# Design review: a minibinder for a Pseudomonas AraC family ligand-binding domain

Target, an AraC family ligand binding domain-containing protein: MPPKGHEKIVRRSIPGLPSLPRPVYGRTESLPNRALTRRHSHPWVQLSYAIAGVLEIQTSGGRFIAPPQRAVWIPAGVPHRVFSSPRTEMRSLYLDCSVTTWAAPDSCQVLAVSSLLRELIRAFSELPVEYVEDSADGRLAQVLLDQLAAAPQLDLMLPLPHDVRRRALDRSQPAPPEPAP

Starting binder, 67 residues: RELTDAEKRARFNEDFGDSAEIRERFGLSEDSLQEAVELFAELEEENPDGIYPGEDVIILPDPAAAQ

In silico complex, binder last:
């Protein structure tokens, strides 16, 4: 029973959402080690954001890296997978399509996260899931949405790792073991 | 029906790419990689649509904490 417990993979099941209980849903998660999700999609928009640590979003077309100065916008229905660095503090948002009509529906984007947007995300993520919409909490959500709409979009999609140029660089390194199958 | 080991690995590779690349990228032992392959096959069987009962996060071993 000794040290094998430290090397085991841990599955953390996060409660499912049959639908969003409010137009904006805040997701807080502390990840002690590198983590990944299954490839999945859902009928709402996701903003993947880590207030500490680094997230990587992988889609069929490429990958996106988000340190705390960036967030990844994933449109509804886009299949994706999330990877994290160790000690990542996630503050992701799920957003109903009805409140994100200003966004293009076609592909993932990287957003620049200003100090204001970061603190809006932090404050919103501390609210109850079923915040009162006609209140200060709902106004906070509206300001958050306004700041997301105004956030600069960055063209930072990275190619997948088997680029031809990467293969050339790999040849200049010590040879790997002989491939088998 | 039950998937063979080869089928489980192929589905994992469709999602994550080459196993050698994944091992290098995440610092995984072969045993940890195989455990991940089995776990993702199990998750797919439990939730073929990938939406319910929610988001499953797989936390990998910390290479620096391995002793």
């Amino acid at each position: 029973m000794p040290p094998k417990g430290h090397e085991k993979i841990v599955r953390r099941s996060i409660p499912g959402l049959p639908s969003l209980p409010r137009p904006v849903y805040g997701r807080t998660e502390s990840l002690p080690n590198r983590a990944l999700t299954r490839r999945h999609s859902h009928p709402w928009v996701q903003l993947s954001y880590a207030i500490a640590g680094v997230l990587e979003i992988q889609t069929s077309g490429g990958r996106f890296i988000a340190p705390p100065q960036r967030a990844v916008w994933i449109p509804a229905g886009v299949p994706h997978r999330v990877f994290s660095s160790p000690r990542t503090e996630m503050r992701s948002l799920y957003l109903d399509c009805s409140v994100t009509t200003w966004a293009a529906p076609d592909s993932c984007q990287v957003l620049a996260v200003s100090s204001l947007l970061r603190e809006l995300i932090r404050a919103f993520s501390e609210l109850p899931v079923e915040y009162v919409e006609d209140s200060a909490d709902g106004r906070l959500a509206q300001v958050l949405l306004d700041q997301l709409a105004a956030a600069p979009q960055l063209d930072l999609m990275l190619p997948l790792p088997h680029d031809v140029r990467r293969r050339a660089l790999d040849r200049s390194q010590p040879a790997p073991p002989e491939p088998a199958p | 029906r039950e998937l063979t080991d080869a089928e489980k690995r192929a589905r994992f590779n469709e999602d994550f790419g080459d196993s050698a690349e994944i091992r290098e990228r995440f610092g995984l032992s072969e045993d940890s990689l195989q455990e991940a392959v089995e776990l993702f096959a199990e998750l797919e069987e439990e939730n073929p649509d990938g939406i319910y009962p929610g988001e499953d996060v797989i936390i990998l071993p910390d290479p620096a904490a391995a002793q």

The site was an arginine-rich surface built largely from strands. Binder residues 55–60 made backbone hydrogen bonds to target Val10, Arg12 and Ile14 on one side and Arg34 and Leu36 on the other. The binder's helices covered neighbouring residues, including target Arg11, Arg38 and Phe83.

All structures and binding effects here are computed estimates, not measurements.

## 1. L39Y, L43W, I59F

Predicted affinity for this mutant was compromised, and no reliable pose emerged. Binder Leu39 and Leu43 had rested against target Arg11, and Ile59 against target Arg12, Pro32 and Asn33. Aromatic rings may have crowded these places, though no substitution was tested alone.

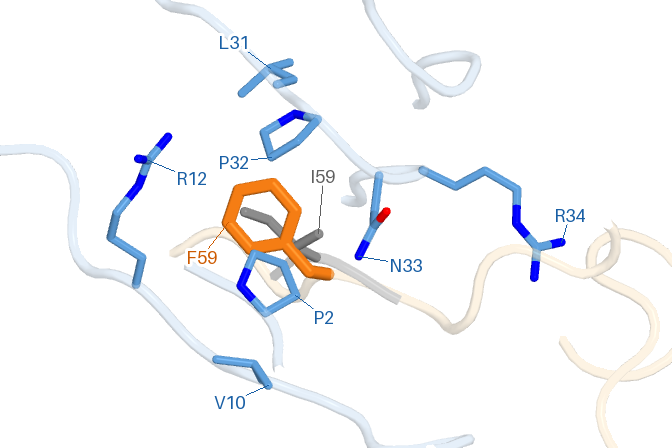
I59F near target Arg12, Pro32 and Asn33, with the old side chain gray, the new one orange and target residues blue. Dashes in these pictures mark polar contacts in a single prediction; the description keeps to bonds found in a majority of the models.

## 2. A36I, I51Y, P53V

In this binder, these substitutions reduced predicted binding and left the pose uncertain. Binder Ala36 had only grazed target Ile9, Pro53 had grazed target Gly16, and Ile51 had no lasting contact. Such sparse contacts did not explain the loss.

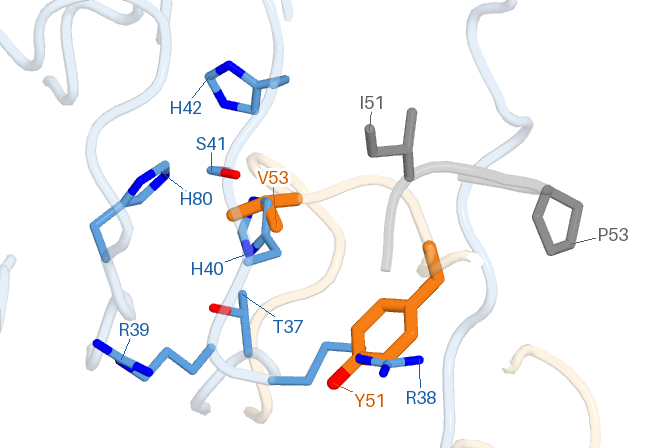
P53V and I51Y, overlaid on the baseline pose, near target Arg38, Arg39 and His40.

## 3. D15L, G50P

With D15L and G50P, modelled affinity fell, and the binder could not be placed reliably. Leucine could not reproduce binder Asp15's salt bridge to target Arg81. Gly50 had no consistent target contact, but proline may have strained its loop.

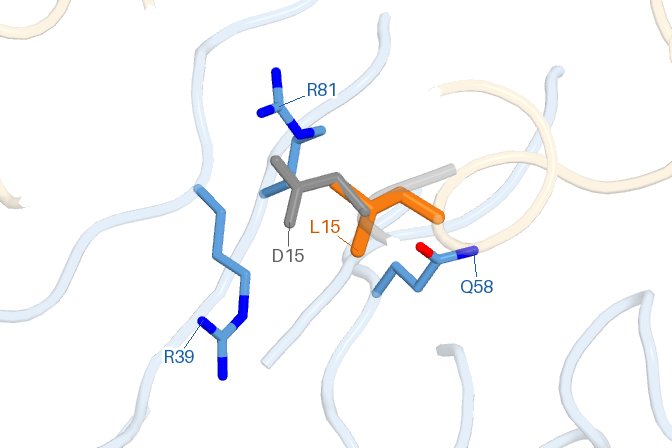
D15L beside target Arg39, Gln58 and Arg81.

## 4. F16G, A36G, P61M

Relative to the baseline, this mutant was a poorer predicted binder, with no dependable pose. Binder Phe16 had lain against target Leu36, Arg81 and Phe83, and Pro61 against target Glu7 and Ile9. The glycines removed the ring and may also have loosened two helices.

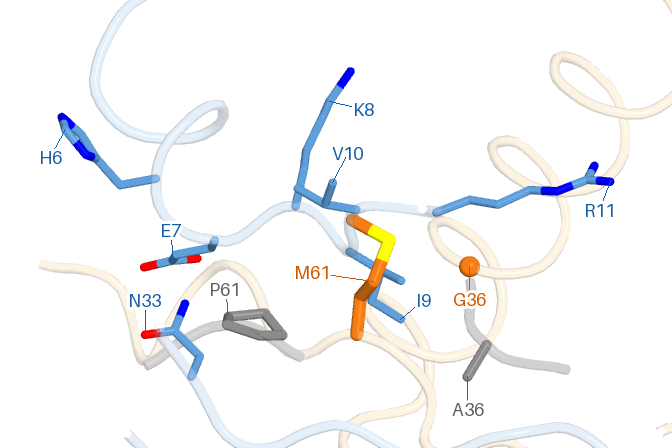
P61M and A36G, overlaid on the baseline pose, near target Glu7 and Ile9.

## 5. E24A, S32Q, V57I

This mutant was predicted to engage the target more strongly and became the baseline. Binder Ile57 kept valine's backbone bond to target Arg12, while its extra carbon reached target Ile14, Glu29 and Leu31. Binder positions 24 and 32 stayed peripheral, so fuller packing at 57 was the likeliest explanation, though unproven.

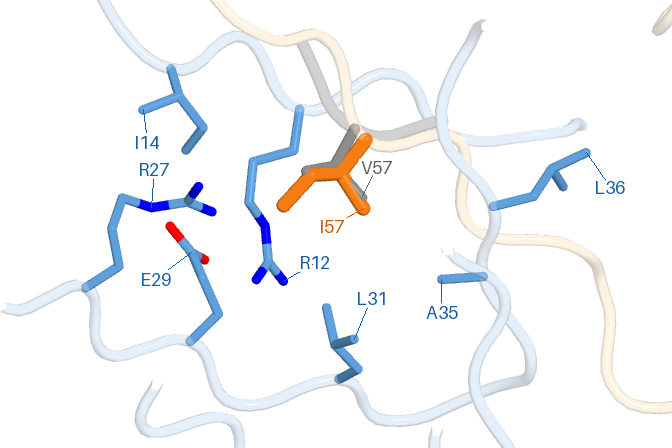
V57I among target Arg12, Ile14, Glu29 and Leu31.

## 6. R25F, E55F

This mutant's affinity was estimated to be lower than the baseline's. Binder Arg25 had formed a salt bridge with target Glu56, and binder Glu55 had paired with target Arg27 and hydrogen-bonded to Tyr94. Phe55 preserved the backbone bond to target Ile14 and nearby packing, but neither ring could replace those polar side-chain interactions.

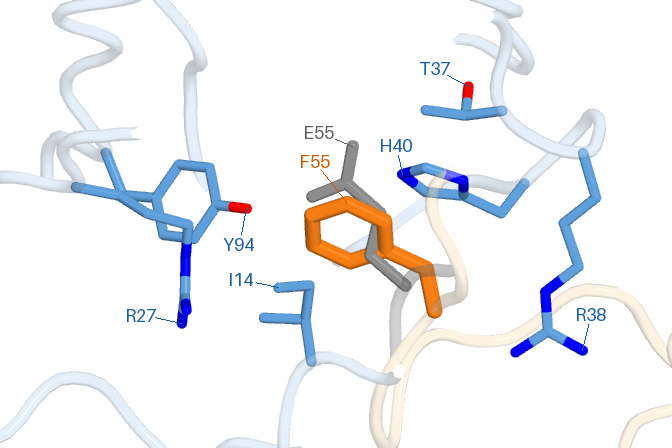
E55F among target Ile14, Arg27, His40 and Tyr94.

## 7. G17L, A66W

Predicted affinity for this pair declined. Binder Leu17 gained packing against target Gln58, Phe83 and Pro161, while Trp66 found no stable partner. However, binder Phe16 left target Leu36 and Phe83, and binder Asp15 lost target Arg81. The new packing apparently came at its neighbours' expense.

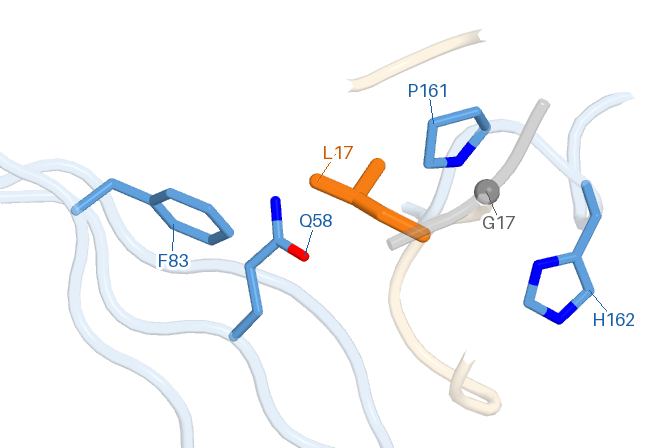
G17L near target Gln58, Phe83 and Pro161.

## 8. E7Y, E35I

In this binder, E7Y and E35I weakened predicted binding, and no convincing pose remained. Binder Glu7 had no regular partner. Glu35 had lain against target Lys8 and Ile9 and hydrogen-bonded to the latter's backbone, which an isoleucine side chain cannot do.

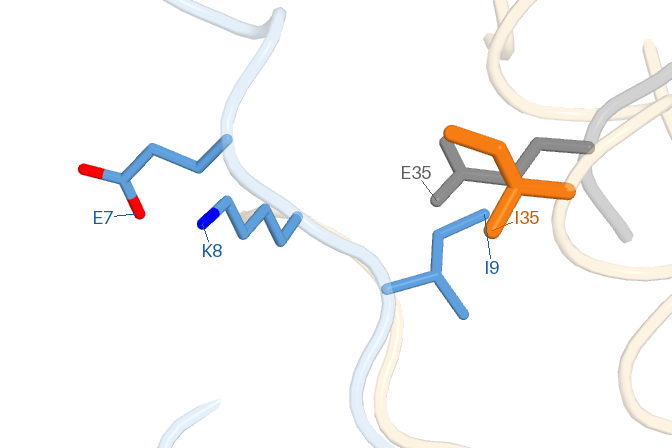
E35I beside target Glu7, Lys8 and Ile9.

## 9. F40N, L43I, E44V

With these substitutions, computed affinity rose sharply, and the mutant became the baseline. Binder Phe40 had packed against target Leu36 and Arg38; the smaller, polar Asn40 hydrogen-bonded to that arginine instead. Binder Ile43 stayed against target Arg11 but lacked leucine's backbone bond to Arg38, and Val44 made no lasting contact.

Binder Asp15 switched its salt bridge from target Arg81 to Arg38 and gained a backbone bond to Arg39, while binder Phe16 stopped packing against target Arg81 and Phe83. Removing the ring at 40 may have allowed this polar network, but the three substitutions were never separated.

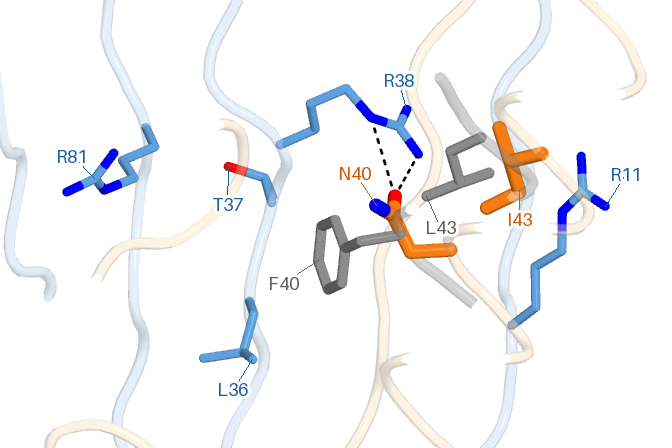
F40N and L43I near target Arg11, Leu36 and Arg38.

## 10. E21D, Q32I

Relative to the baseline, this pair made a better predicted binder and was carried forward. Binder Asp21 settled against target Pro161, which glutamate had only brushed, while Ile32 remained marginal. Binder Ile22 gained packing with target Leu36, and binder Glu14 and Asp56 gained backbone bonds to target Arg81 and Arg38, respectively. These adjustments apparently outweighed losses that included binder Glu46's salt bridge to target Arg11.

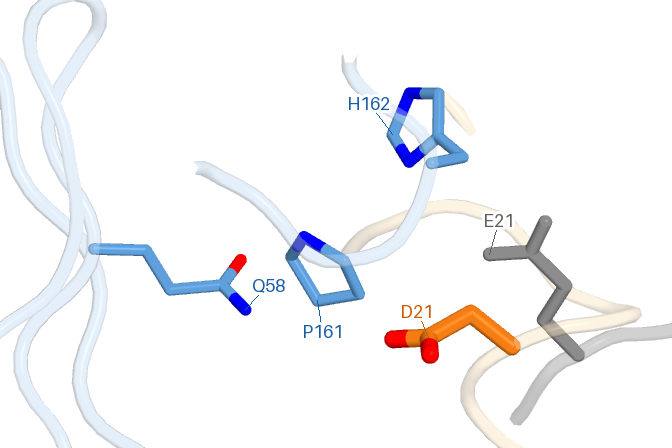
E21D near target Pro161 and His162.

## 11. R1N, E14K, D15S

This mutant was expected to engage the target less strongly than the baseline. Binder Glu14 and Asp15 had formed salt bridges with target Arg39 and Arg38. Lys14 hardly reached the target, and Ser15 kept its backbone bond but had no charge to offer. Binder Asn40 also lost its bond to target Arg38, while position 1 stayed uninvolved. The result suggested that this basic patch favored acidic partners.

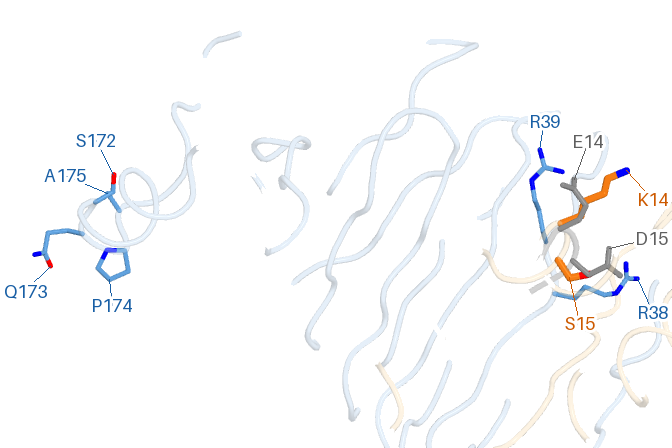
D15S and E14K near target Arg38 and Arg39.

## 12. N13D, I32Q, D49N

This mutant's affinity was estimated to be below the baseline's. All three positions had little or no target contact before or after, so direct interactions explained little. Elsewhere, binder Glu46 regained target Arg11, but binder Ile22 lost target Leu36 and binder Asp56 lost its backbone bond to target Arg38, partly undoing the preceding baseline change.

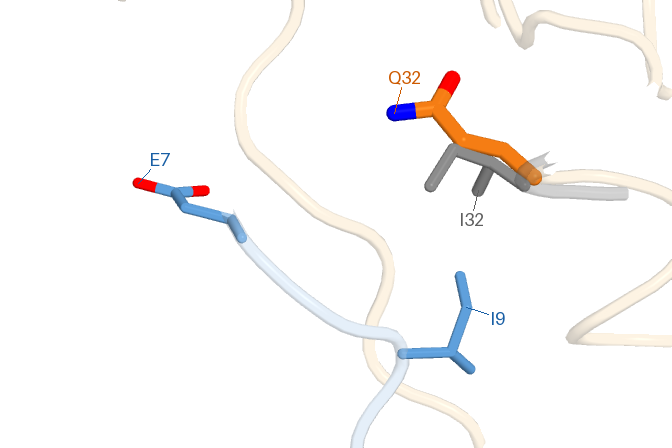
I32Q near target Glu7 and Ile9.

## 13. I32D, E55D, I58V

Predicted affinity for this combination was severely compromised, and the pose shifted. Binder Asp32 gained a salt bridge to target Lys8, but Asp55 traded the backbone bond to target Ile14 for a salt bridge to Arg11. Binder Val58 bonded to target Val10, whereas Ile58 had bonded to Leu36. The strand seemed to have slipped out of register, a cost the new charge pairs did not repay.

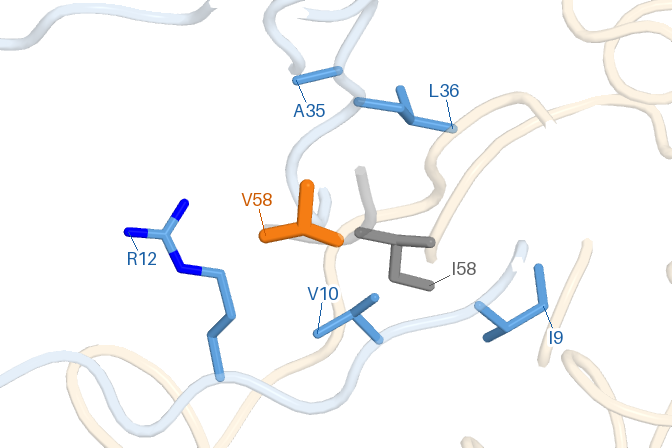
I58V among target Val10, Arg12, Ala35 and Leu36.

## 14. F26K, P48R, E55Q

In this binder, these substitutions greatly reduced predicted binding and left no trustworthy pose. Binder Phe26 had packed against target Arg34, Leu36 and Phe83, a largely nonpolar patch that probably suited lysine poorly. Gln55 removed an acid beside target His40, and Arg48, though outside the contacts, added positive charge against a basic target.

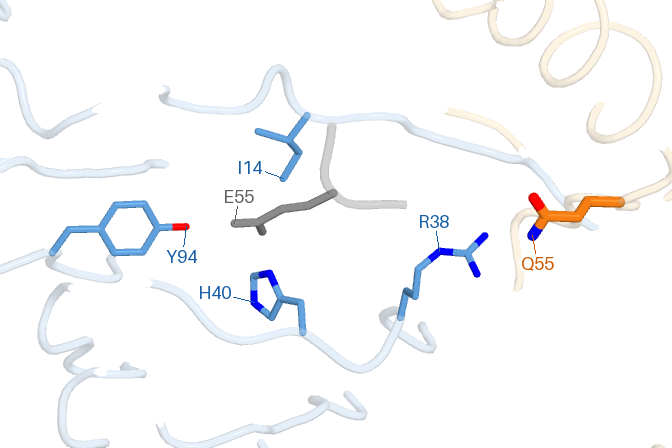
E55Q, overlaid on the baseline pose, near target Ile14, His40 and Tyr94.

## 15. E35P, E55D, D62E

With these substitutions, modelled affinity fell. Binder Pro35 kept contact with target Ile9 but lost Lys8, and may have distorted its helix. Binder Asp55 no longer reached target His40, while Glu62 gained packing against target Asn33. Asp55 retained its backbone bond to target Ile14 here, so E55D did not by itself force the shift in mutant 13.

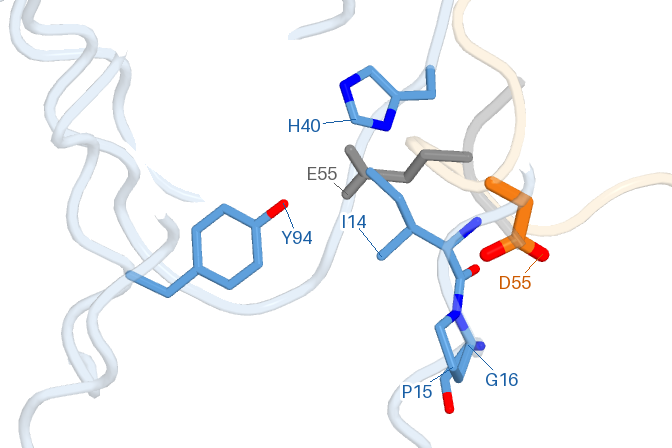
E55D near target Ile14 and His40.

## The final design and the target's preferences

Mutant 10 was the best design, with a confidently modelled interface and far better predicted binding than the start. It carried E21D, E24A, S32I, F40N, L43I, E44V and V57I.

Final sequence: RELTDAEKRARFNEDFGDSADIRARFGLSEDILQEAVELNAEIVEENPDGIYPGEDIIILPDPAAAQ

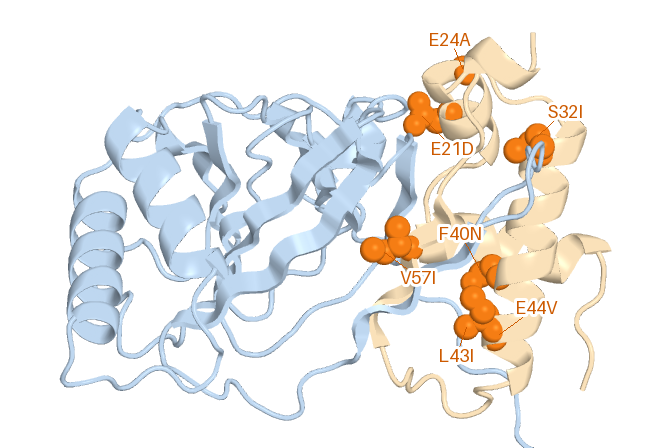
The whole final complex, with the target pale blue, the binder pale orange and side chains that differ from the start as orange spheres.

The predictions favored keeping binder residues 55–60 in register with both target strands, with isoleucines at 57–59 and Pro61 beside target Ile9. They favored Phe16, Ile22 and Phe26 around target Leu36, and aliphatic side chains at binder 39 and 43 against target Arg11.

Target Arg38 and Arg39 were best served by acids at binder 14, 15 and 56, with a small polar residue at 40. Binder Arg25 complemented target Glu56, and every mutant replacing binder Glu35 or Glu55 fared worse, although always alongside other substitutions.

On these predictions, the changes to avoid were added aromatic bulk at binder 39, 43 and 59, positive charge facing the target's arginines, glycine or proline within helices, and new contacts gained by displacing established ones.